Engineer: The target is an HSP20-like chaperone from Rhizophagus, possibly just one domain of it, and the candidate is an 83-residue minibinder.

Target sequence: MNFDDSFRRMRRTFDDFFNDRCYRKPAIDVYNKSDEYVLHADVPGIQKSDVNVELVGDNNLVIEGEFKPYKGFDRNNLLVNERDCGKFRREIFLSCDLQVDKMSAVIENGILEVRLPKAQRTSSTGRKIEIN

Starting binder: MLALLEAFLREMQRETRRRRRQIDSGDEAALERIYYNVGRAARAMLDFFEANGLMSEAEFERLFNRLMPDVSYSEAMDYFANN

Structure prediction before any mutation:
Amino acid sequence: MNFDDSFRRMRRTFDDFFNDRCYRKPAIDVYNKSDEYVLHADVPGIQKSDVNVELVGDNNLVIEGEFKPYKGFDRNNLLVNERDCGKFRREIFLSCDLQVDKMSAVIENGILEVRLPKAQRTSSTGRKIEIN
Amino acid sequence: MLALLEAFLREMQRETRRRRRQIDSGDEAALERIYYNVGRAARAMLDFFEANGLMSEAEFERLFNRLMPDVSYSEAMDYFANN
């Protein structure tokens, strides 16, 4: 047994722990525009069937899914392990009321785009509550 | 070597707590990912120390649980084994 080789292997795995950023995957931008929210998430290799986008309660956008090994390759011969792998879930609070029925999501070029139109104030006659 | 292992575990704990603070509340998948990677690193450290006669698994587990308050040895190994 070569002590130096076994130590080097252990040290590599220790260093890989500090380089892992998958715990905050996918990387997400959210734009707060005047009439909508727009979310972009980096989801390389993710198909529509691999991701769930859901509004929980009135205001919590949930994005969840799983990054899987490409073409189902297993971990046995994995020499360098920097790609995202495993389950993810992001929950994002959106303070404005939303038009849930007009929410949309598209995946293109490895980017998930979610558009969430903000609810417009309903202008209707006679809906104010009279103070007695 | 014991001092080195203690240093590794303390650094892992510090980083684990920092990562937990960075994830959204209720994000179970992110939390599982964090603990999976703790288990992966812990397995590599145990394999090295055990293979070189430096520490038994029982001794490693006791030290781990003392220095890693955010996740127990059993939990970390379960996260690693089940993924």
């Amino acid at each position: 047994m070569n002590f130096d080789d076994s130590f080097r292997r252990m040290r590599r795995t220790f260093d890989d722990f500090f380089n892992d950023r998958c715990y905050r995957k996918p990387a997400i931008d959210v734009y707060n525009k005047s009439d909508e929210y727009v979310l972009h998430a980096d989801v390389p290799g993710i198909q529509k069937s691999d991701v769930n986008v859901e509004l929980v309660g009135d205001n919590n956008l949930v994005i969840e899914g799983e990054f899987k090994p490409y073409k189902g390759f297993d971990r046995n011969n994995l020499l360098v392990n920097e790609r995202d792998c495993g389950k993810f879930r992001r929950e994002i609070f959106l303070s404005c009321d939303l038009q849930v029925d007009k929410m949309s999501a598209v995946i293109e070029n490895g980017i998930l785009e979610v558009r969430l139109p903000k609810a417009q104030r309903t202008s209707s006659t006679g809906r104010k509550i009279e103070i007695n | 070597m014991l001092a080195l292992l203690e240093a590794f575990l303390r650094e892992m704990q510090r980083e684990t707590r920092r990562r937990r603070r960075q994830i959204d509340s209720g994000d179970e998948a992110a939390l599982e990912r964090i603990y999976y990677n703790v288990g992966r690193a812990a397995r590599a450290m145990l394999d090295f120390f055990e293979a070189n006669g430096l520490m038994s698994e029982a001794e490693f587990e006791r030290l781990f649980n003392r220095l890693m308050p955010d996740v127990s040895y059993s939990e970390a190994m379960d996260y690693f084994a089940n993924n």

What is the site like?

Analyst: It spans a phenylalanine-rich helical stretch near the target's N-terminus, nearby loops and several strands. Every structure and outcome here is a computational prediction, with no assay behind it. The starting binder, our first working design, has no reliably placed binding position.

Engineer: What does Glu11His/Met12Gln do in the binder?

Analyst: The mutant ranks worse. Both replacements lie in the first helix, but neither version docks convincingly, so contacts offer no explanation.

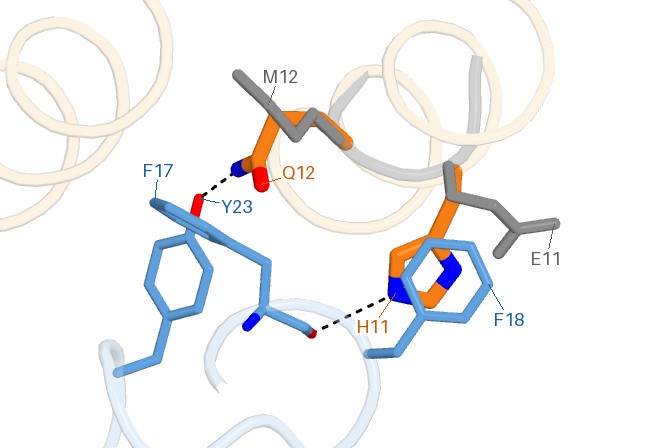
Glu11His/Met12Gln near target Phe17, Phe18 and Tyr23, with old side chains gray, new ones orange and target residues blue. Here and below, any dashes link polar atoms that lie close in one sampled model; the description keeps to bonds found in a majority of the models.

Engineer: And Arg19Tyr/Asn37Val?

Analyst: That is predicted to be harmful. The first and second helices each lose a polar side chain, and placement stays uncertain.

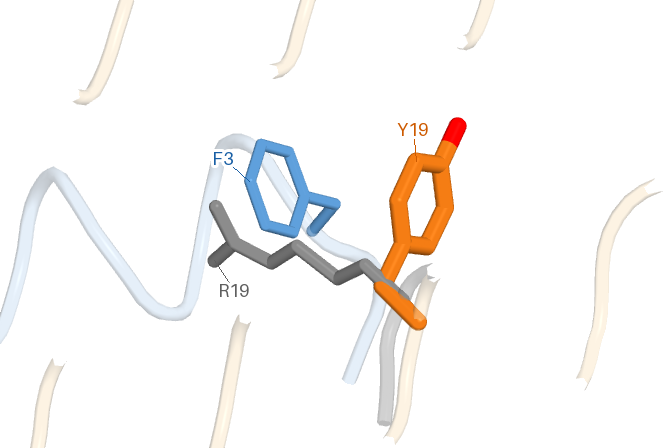
Arg19Tyr, shown with target Phe3.

Engineer: How about Arg19Lys/Phe48Tyr?

Analyst: It ranks worse too. Keeping the charge at 19 and adding a hydroxyl at 48, in the second helix, yields no dependable complex.

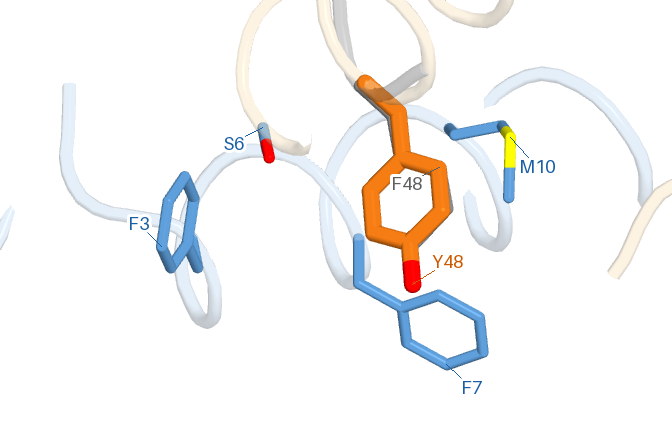
Phe48Tyr beside target Phe3, Ser6, Phe7 and Met10.

Engineer: What about Arg33Lys/Phe48Tyr/Leu54Phe?

Analyst: The trio is predicted to be harmful. Two conservative second-helix replacements and a new ring in the following loop leave docking unresolved.

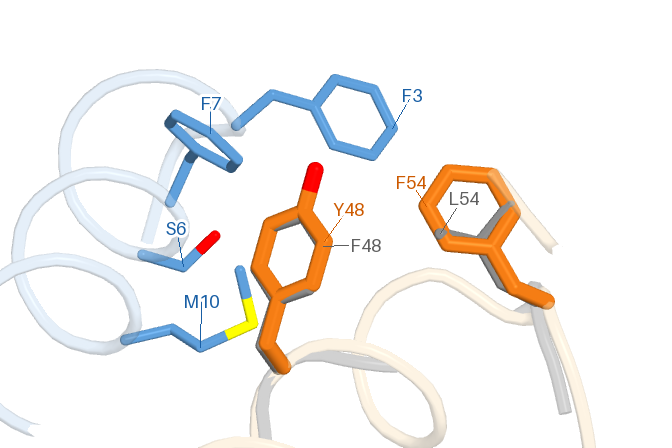
Phe48Tyr/Leu54Phe with target Phe3, Ser6, Phe7 and Met10.

Engineer: And Met1Gly/Arg19Tyr?

Analyst: This mutant ranks worse, so the starting sequence stays. It strips the N-terminal side chain and puts a ring at 19, again without trustworthy contacts to interpret.

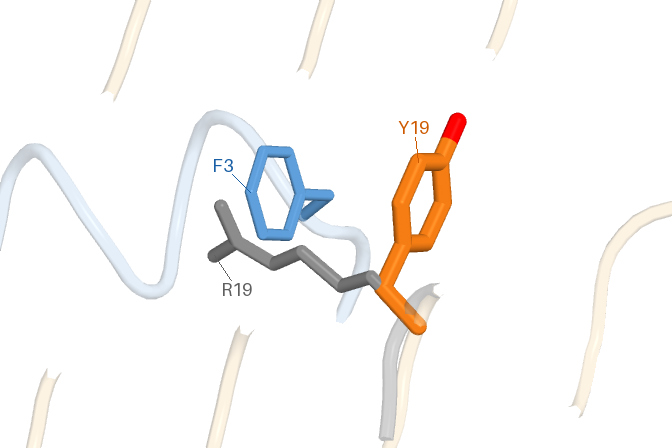
Arg19Tyr, drawn with target Phe3.

Engineer: What happens with Phe8Met/Arg18Trp?

Analyst: It ranks better and becomes the working design. A credible complex appears, with both replacements on the first helix: Met8 rests against target Met10 and Phe14, and Trp18 against target Tyr23 and Arg24. Flexible methionine may fit among the hydrophobic side chains while tryptophan supplies a broad packing face, though their contributions cannot be separated.

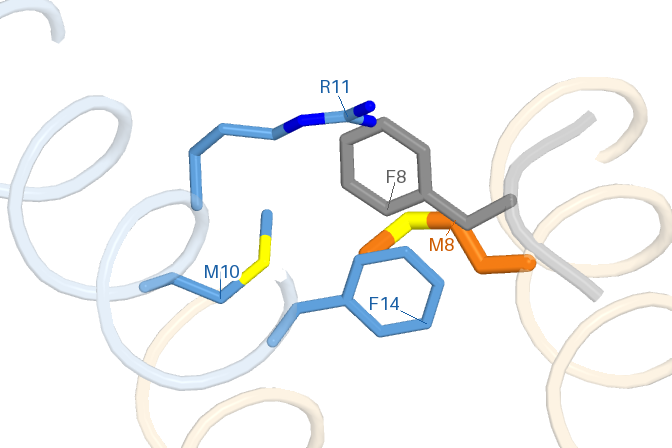
Phe8Met beside target Met10, Arg11 and Phe14.

Engineer: From there, Glu15Arg/Ile34Thr/Leu54Met?

Analyst: The mutant ranks worse, and its placement becomes unreliable. In the working design, first-helix Glu15 lies against target Phe17 and Phe18 and forms a salt bridge with target Arg24. Second-helix Ile34 meets target Tyr23, while Leu54 only grazes target Phe3. Reversing the charge at 15 is a plausible cause, as is losing hydrophobic bulk at 34.

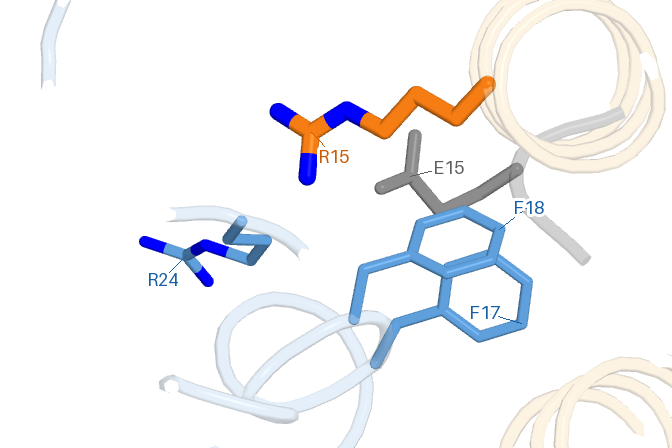
Glu15Arg with target Phe17, Phe18 and Arg24.

Engineer: What does Ala7Arg/Ala51Arg/Phe80Tyr do?

Analyst: It is predicted to be helpful, and all three carry forward. First-helix Arg7 reaches target Phe93, where alanine had no lasting contact. Positions 51 and 80, in the second and fourth helices, make no consistent contact before or after. Binder Glu15 switches its salt bridge from target Arg24 to Arg89, binder Arg14 pairs with target Glu91 despite nearing Arg89, and binder Trp18 leaves Arg24. Better engagement of the strands may explain the gain, but no replacement is isolated.

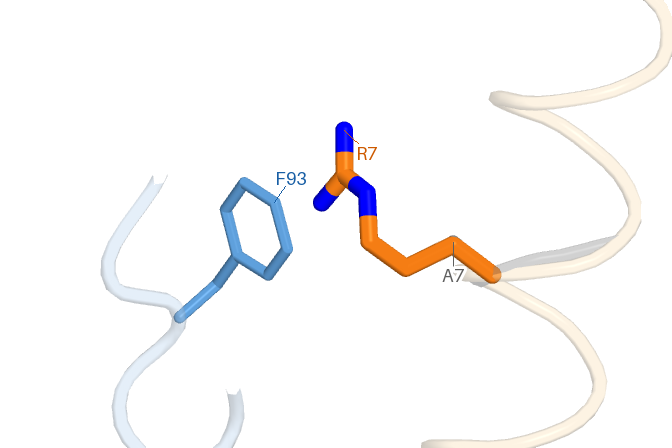
Ala7Arg beside target Phe93.

Engineer: And Trp18Thr/Arg19Trp/Gln22Glu?

Analyst: Together they are predicted to be harmful. On the first helix, Trp18 covers target Tyr23, Lys87, Phe88 and Arg89 and hydrogen-bonds to Glu64, whereas threonine merely brushes target Arg24. Tryptophan at 19 keeps target Tyr23 but loses arginine's packing and backbone hydrogen bond with Phe17. Glu22 trades target Tyr23 and Lys87 for a salt bridge with Arg24. Binder Arg7 and Arg14 also lose strand contacts, which the new bridge apparently cannot offset.

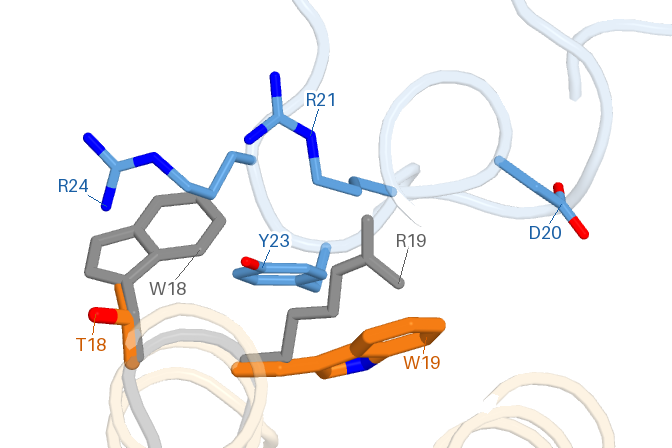
Trp18Thr/Arg19Trp with target Asp20, Arg21, Tyr23 and Arg24.

Engineer: What about Glu11Ala alone?

Analyst: It ranks far better and joins the working design. Glu11 touches target Phe18 and hydrogen-bonds to Asn60, but it also presses against the like-charged Glu91. Alanine keeps Phe18 and adds target Phe93. Binder Arg7 now hydrogen-bonds to Asn60 and the backbone of target Asp58, although binder Trp18 and Gln22 each lose a hydrogen bond. The likely benefit is relief from repulsion, with a small nonpolar group suiting the aromatic surroundings.

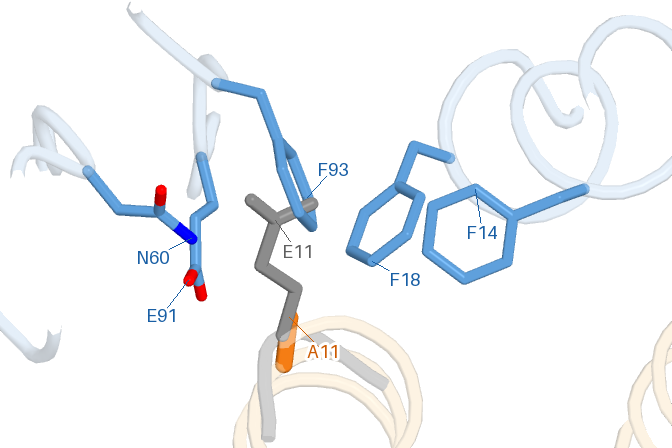
Glu11Ala among target Phe14, Phe18, Asn60, Glu91 and Phe93.

Engineer: How does Met45Ile fare?

Analyst: It is predicted to be harmless, with no real gain, so Met45 stays. Either hydrophobic side chain reaches target Met10 from the second helix, and binder Ala44 losing its Met10 contact seems to cost little.

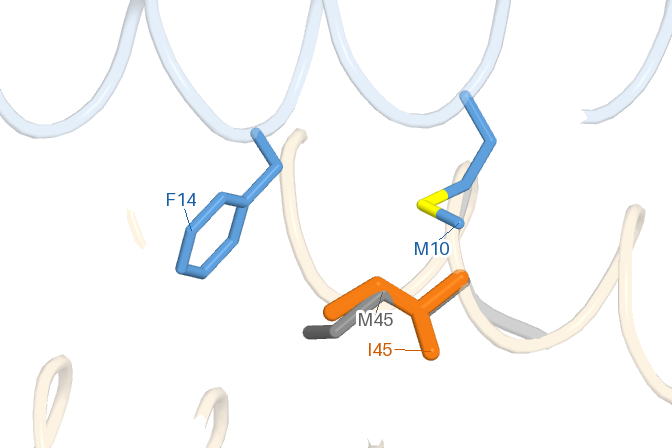
Met45Ile near target Met10 and Phe14.

Engineer: And Glu15Asp?

Analyst: That mutant ranks worse. Aspartate retains target Phe17, Phe18 and the Arg89 salt bridge, but binder Arg19 loses Phe17 and binder Gln22 loses target Lys87. Binder Met8 and Ala41 gain contacts with target Phe93 and Phe17, respectively. Perhaps the shorter acid holds its bridge only by reseating the helix less favorably.

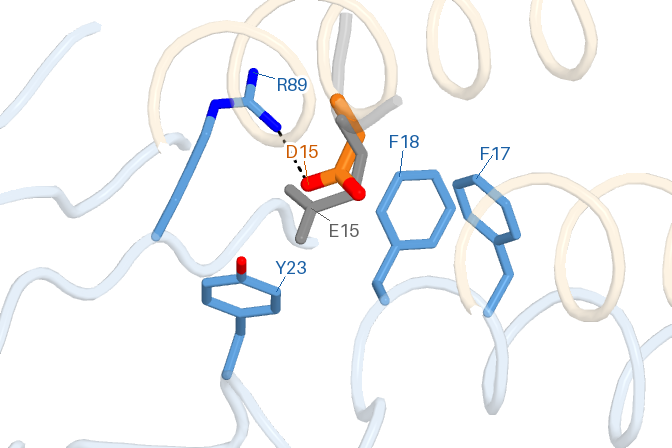
Glu15Asp with target Phe17, Phe18, Tyr23 and Arg89.

Engineer: What of Arg14His/Arg33Trp/Leu54Tyr?

Analyst: It ranks far worse. First-helix Arg14 lies against target Val56 and pairs with Glu91, while histidine holds no stable contact. Trp33 touches target Asp20 but gives up arginine's salt bridge to it and contact with Cys22. Binder Arg7 also loses its bonds to target Asp58 and Asn60. These losses probably outweigh Tyr54's fuller contact with target Phe3 and new contacts with target Arg21.

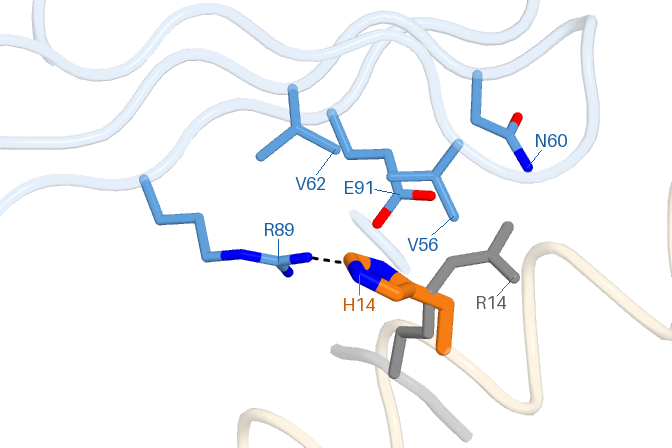
Arg14His near target Val56, Asn60, Arg89 and Glu91.

Engineer: And Ala11His/Arg14Phe/Glu15Leu?

Analyst: The combination is predicted to be very harmful, and no convincing complex remains. It removes the charges that pair with target Glu91 and Arg89, and adds bulk where Ala11 meets target Phe18 and Phe93. Any of these could contribute.

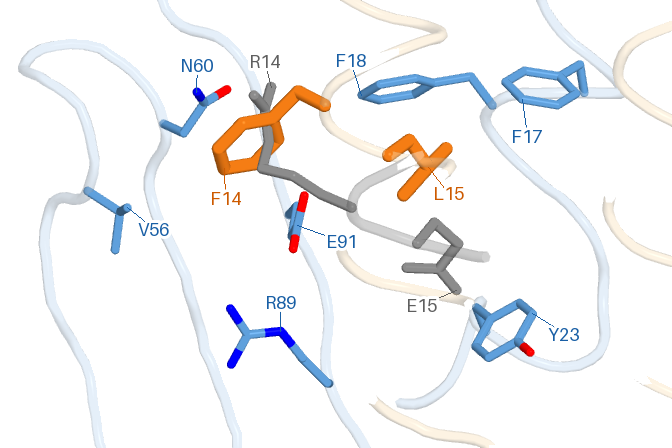
Arg14Phe/Glu15Leu with target Phe17, Phe18, Arg89 and Glu91.

Engineer: What does Leu4Met do?

Analyst: It ranks about the same, and Leu4 is kept. Both residues meet target Phe7 from the start of the first helix, suggesting that either nonpolar shape serves.

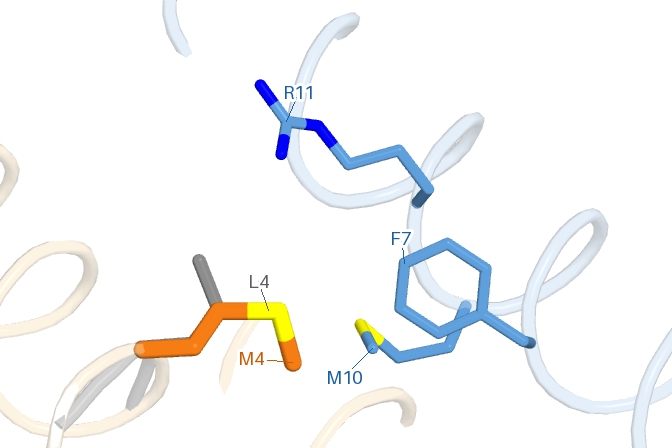
Leu4Met beside target Phe7, Met10 and Arg11.

Engineer: How about Trp18Arg/Ala44Gly?

Analyst: This mutant ranks far worse, and the binder shifts position. Arg18 only skims target Tyr23, giving up tryptophan's broad coverage of the strand. Gly44 scarcely reaches target Met10 and Thr13, which alanine contacts, and glycine may also loosen the second helix. Other binder residues pick up Tyr23, but binder Arg7 loses target Asp58 and Asn60. The result fits a need for tryptophan at 18 without isolating it.

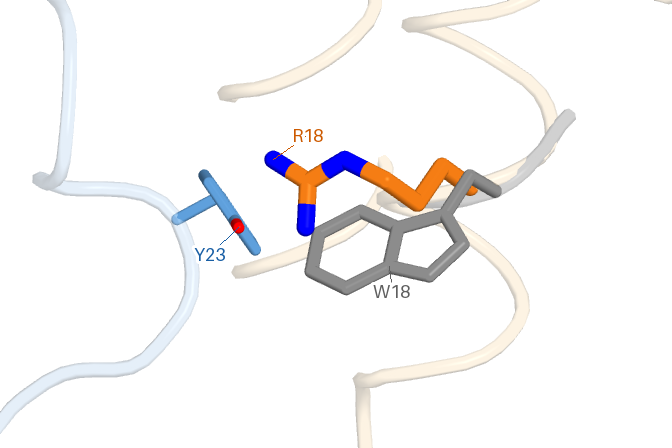
Trp18Arg beside target Tyr23.

Engineer: And Asn37Leu?

Analyst: The replacement is predicted to be harmless but no improvement, so Asn37 stays. Leucine keeps target Phe17 and replaces the hydrogen bond to target Asp20 with packing, while binder Arg40 loses its salt bridge to target Asp16. The added nonpolar contact may balance those losses.

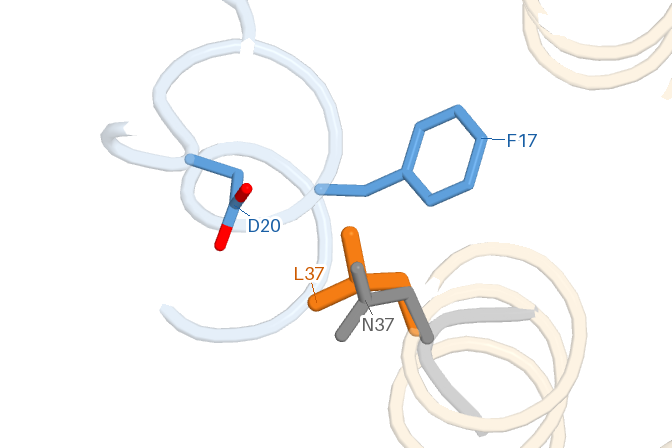
Asn37Leu with target Phe17 and Asp20.

Engineer: Which design is best overall?

Analyst: The one carrying Ala7Arg/Phe8Met/Glu11Ala/Arg18Trp/Ala51Arg/Phe80Tyr. It ranks far better than the start, and its interface is predicted with confidence.

Final binder: MLALLERMLRAMQRETRWRRRQIDSGDEAALERIYYNVGRAARAMLDFFERNGLMSEAEFERLFNRLMPDVSYSEAMDYYANN

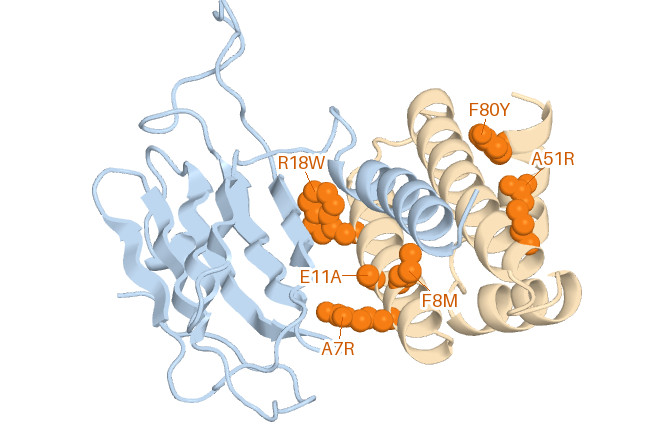
The final complex, with the target pale blue, the binder pale orange and side chains that differ from the start as orange spheres.

Engineer: So what does this target want from a binder?

Analyst: The predictions favor two helices presenting nonpolar side chains to the target's hydrophobic helix. Binder Leu4, Met8, Met12, Val38, Ala44, Met45 and Phe48 cover target Phe3, Phe7, Met10, Phe14, Phe17 and Phe18, with some latitude at 4 and 45, and at nearby 37.

Toward the strands, they favor a small uncharged residue at binder position 11, a large aromatic at 18, and well-placed charges: binder Arg14 facing target Glu91, Glu15 facing Arg89, and Arg7 reaching Asp58 and Asn60. Along the target's loop, binder Arg19 bonds to the Phe17 backbone and binder Arg33 pairs with Asp20.

The clearest things to avoid, supported by single replacements, are glutamate at 11 beside target Glu91 and a shortened acid at 15. Removing the tryptophan or the paired charges also looks unfavorable, though that evidence comes from combined replacements.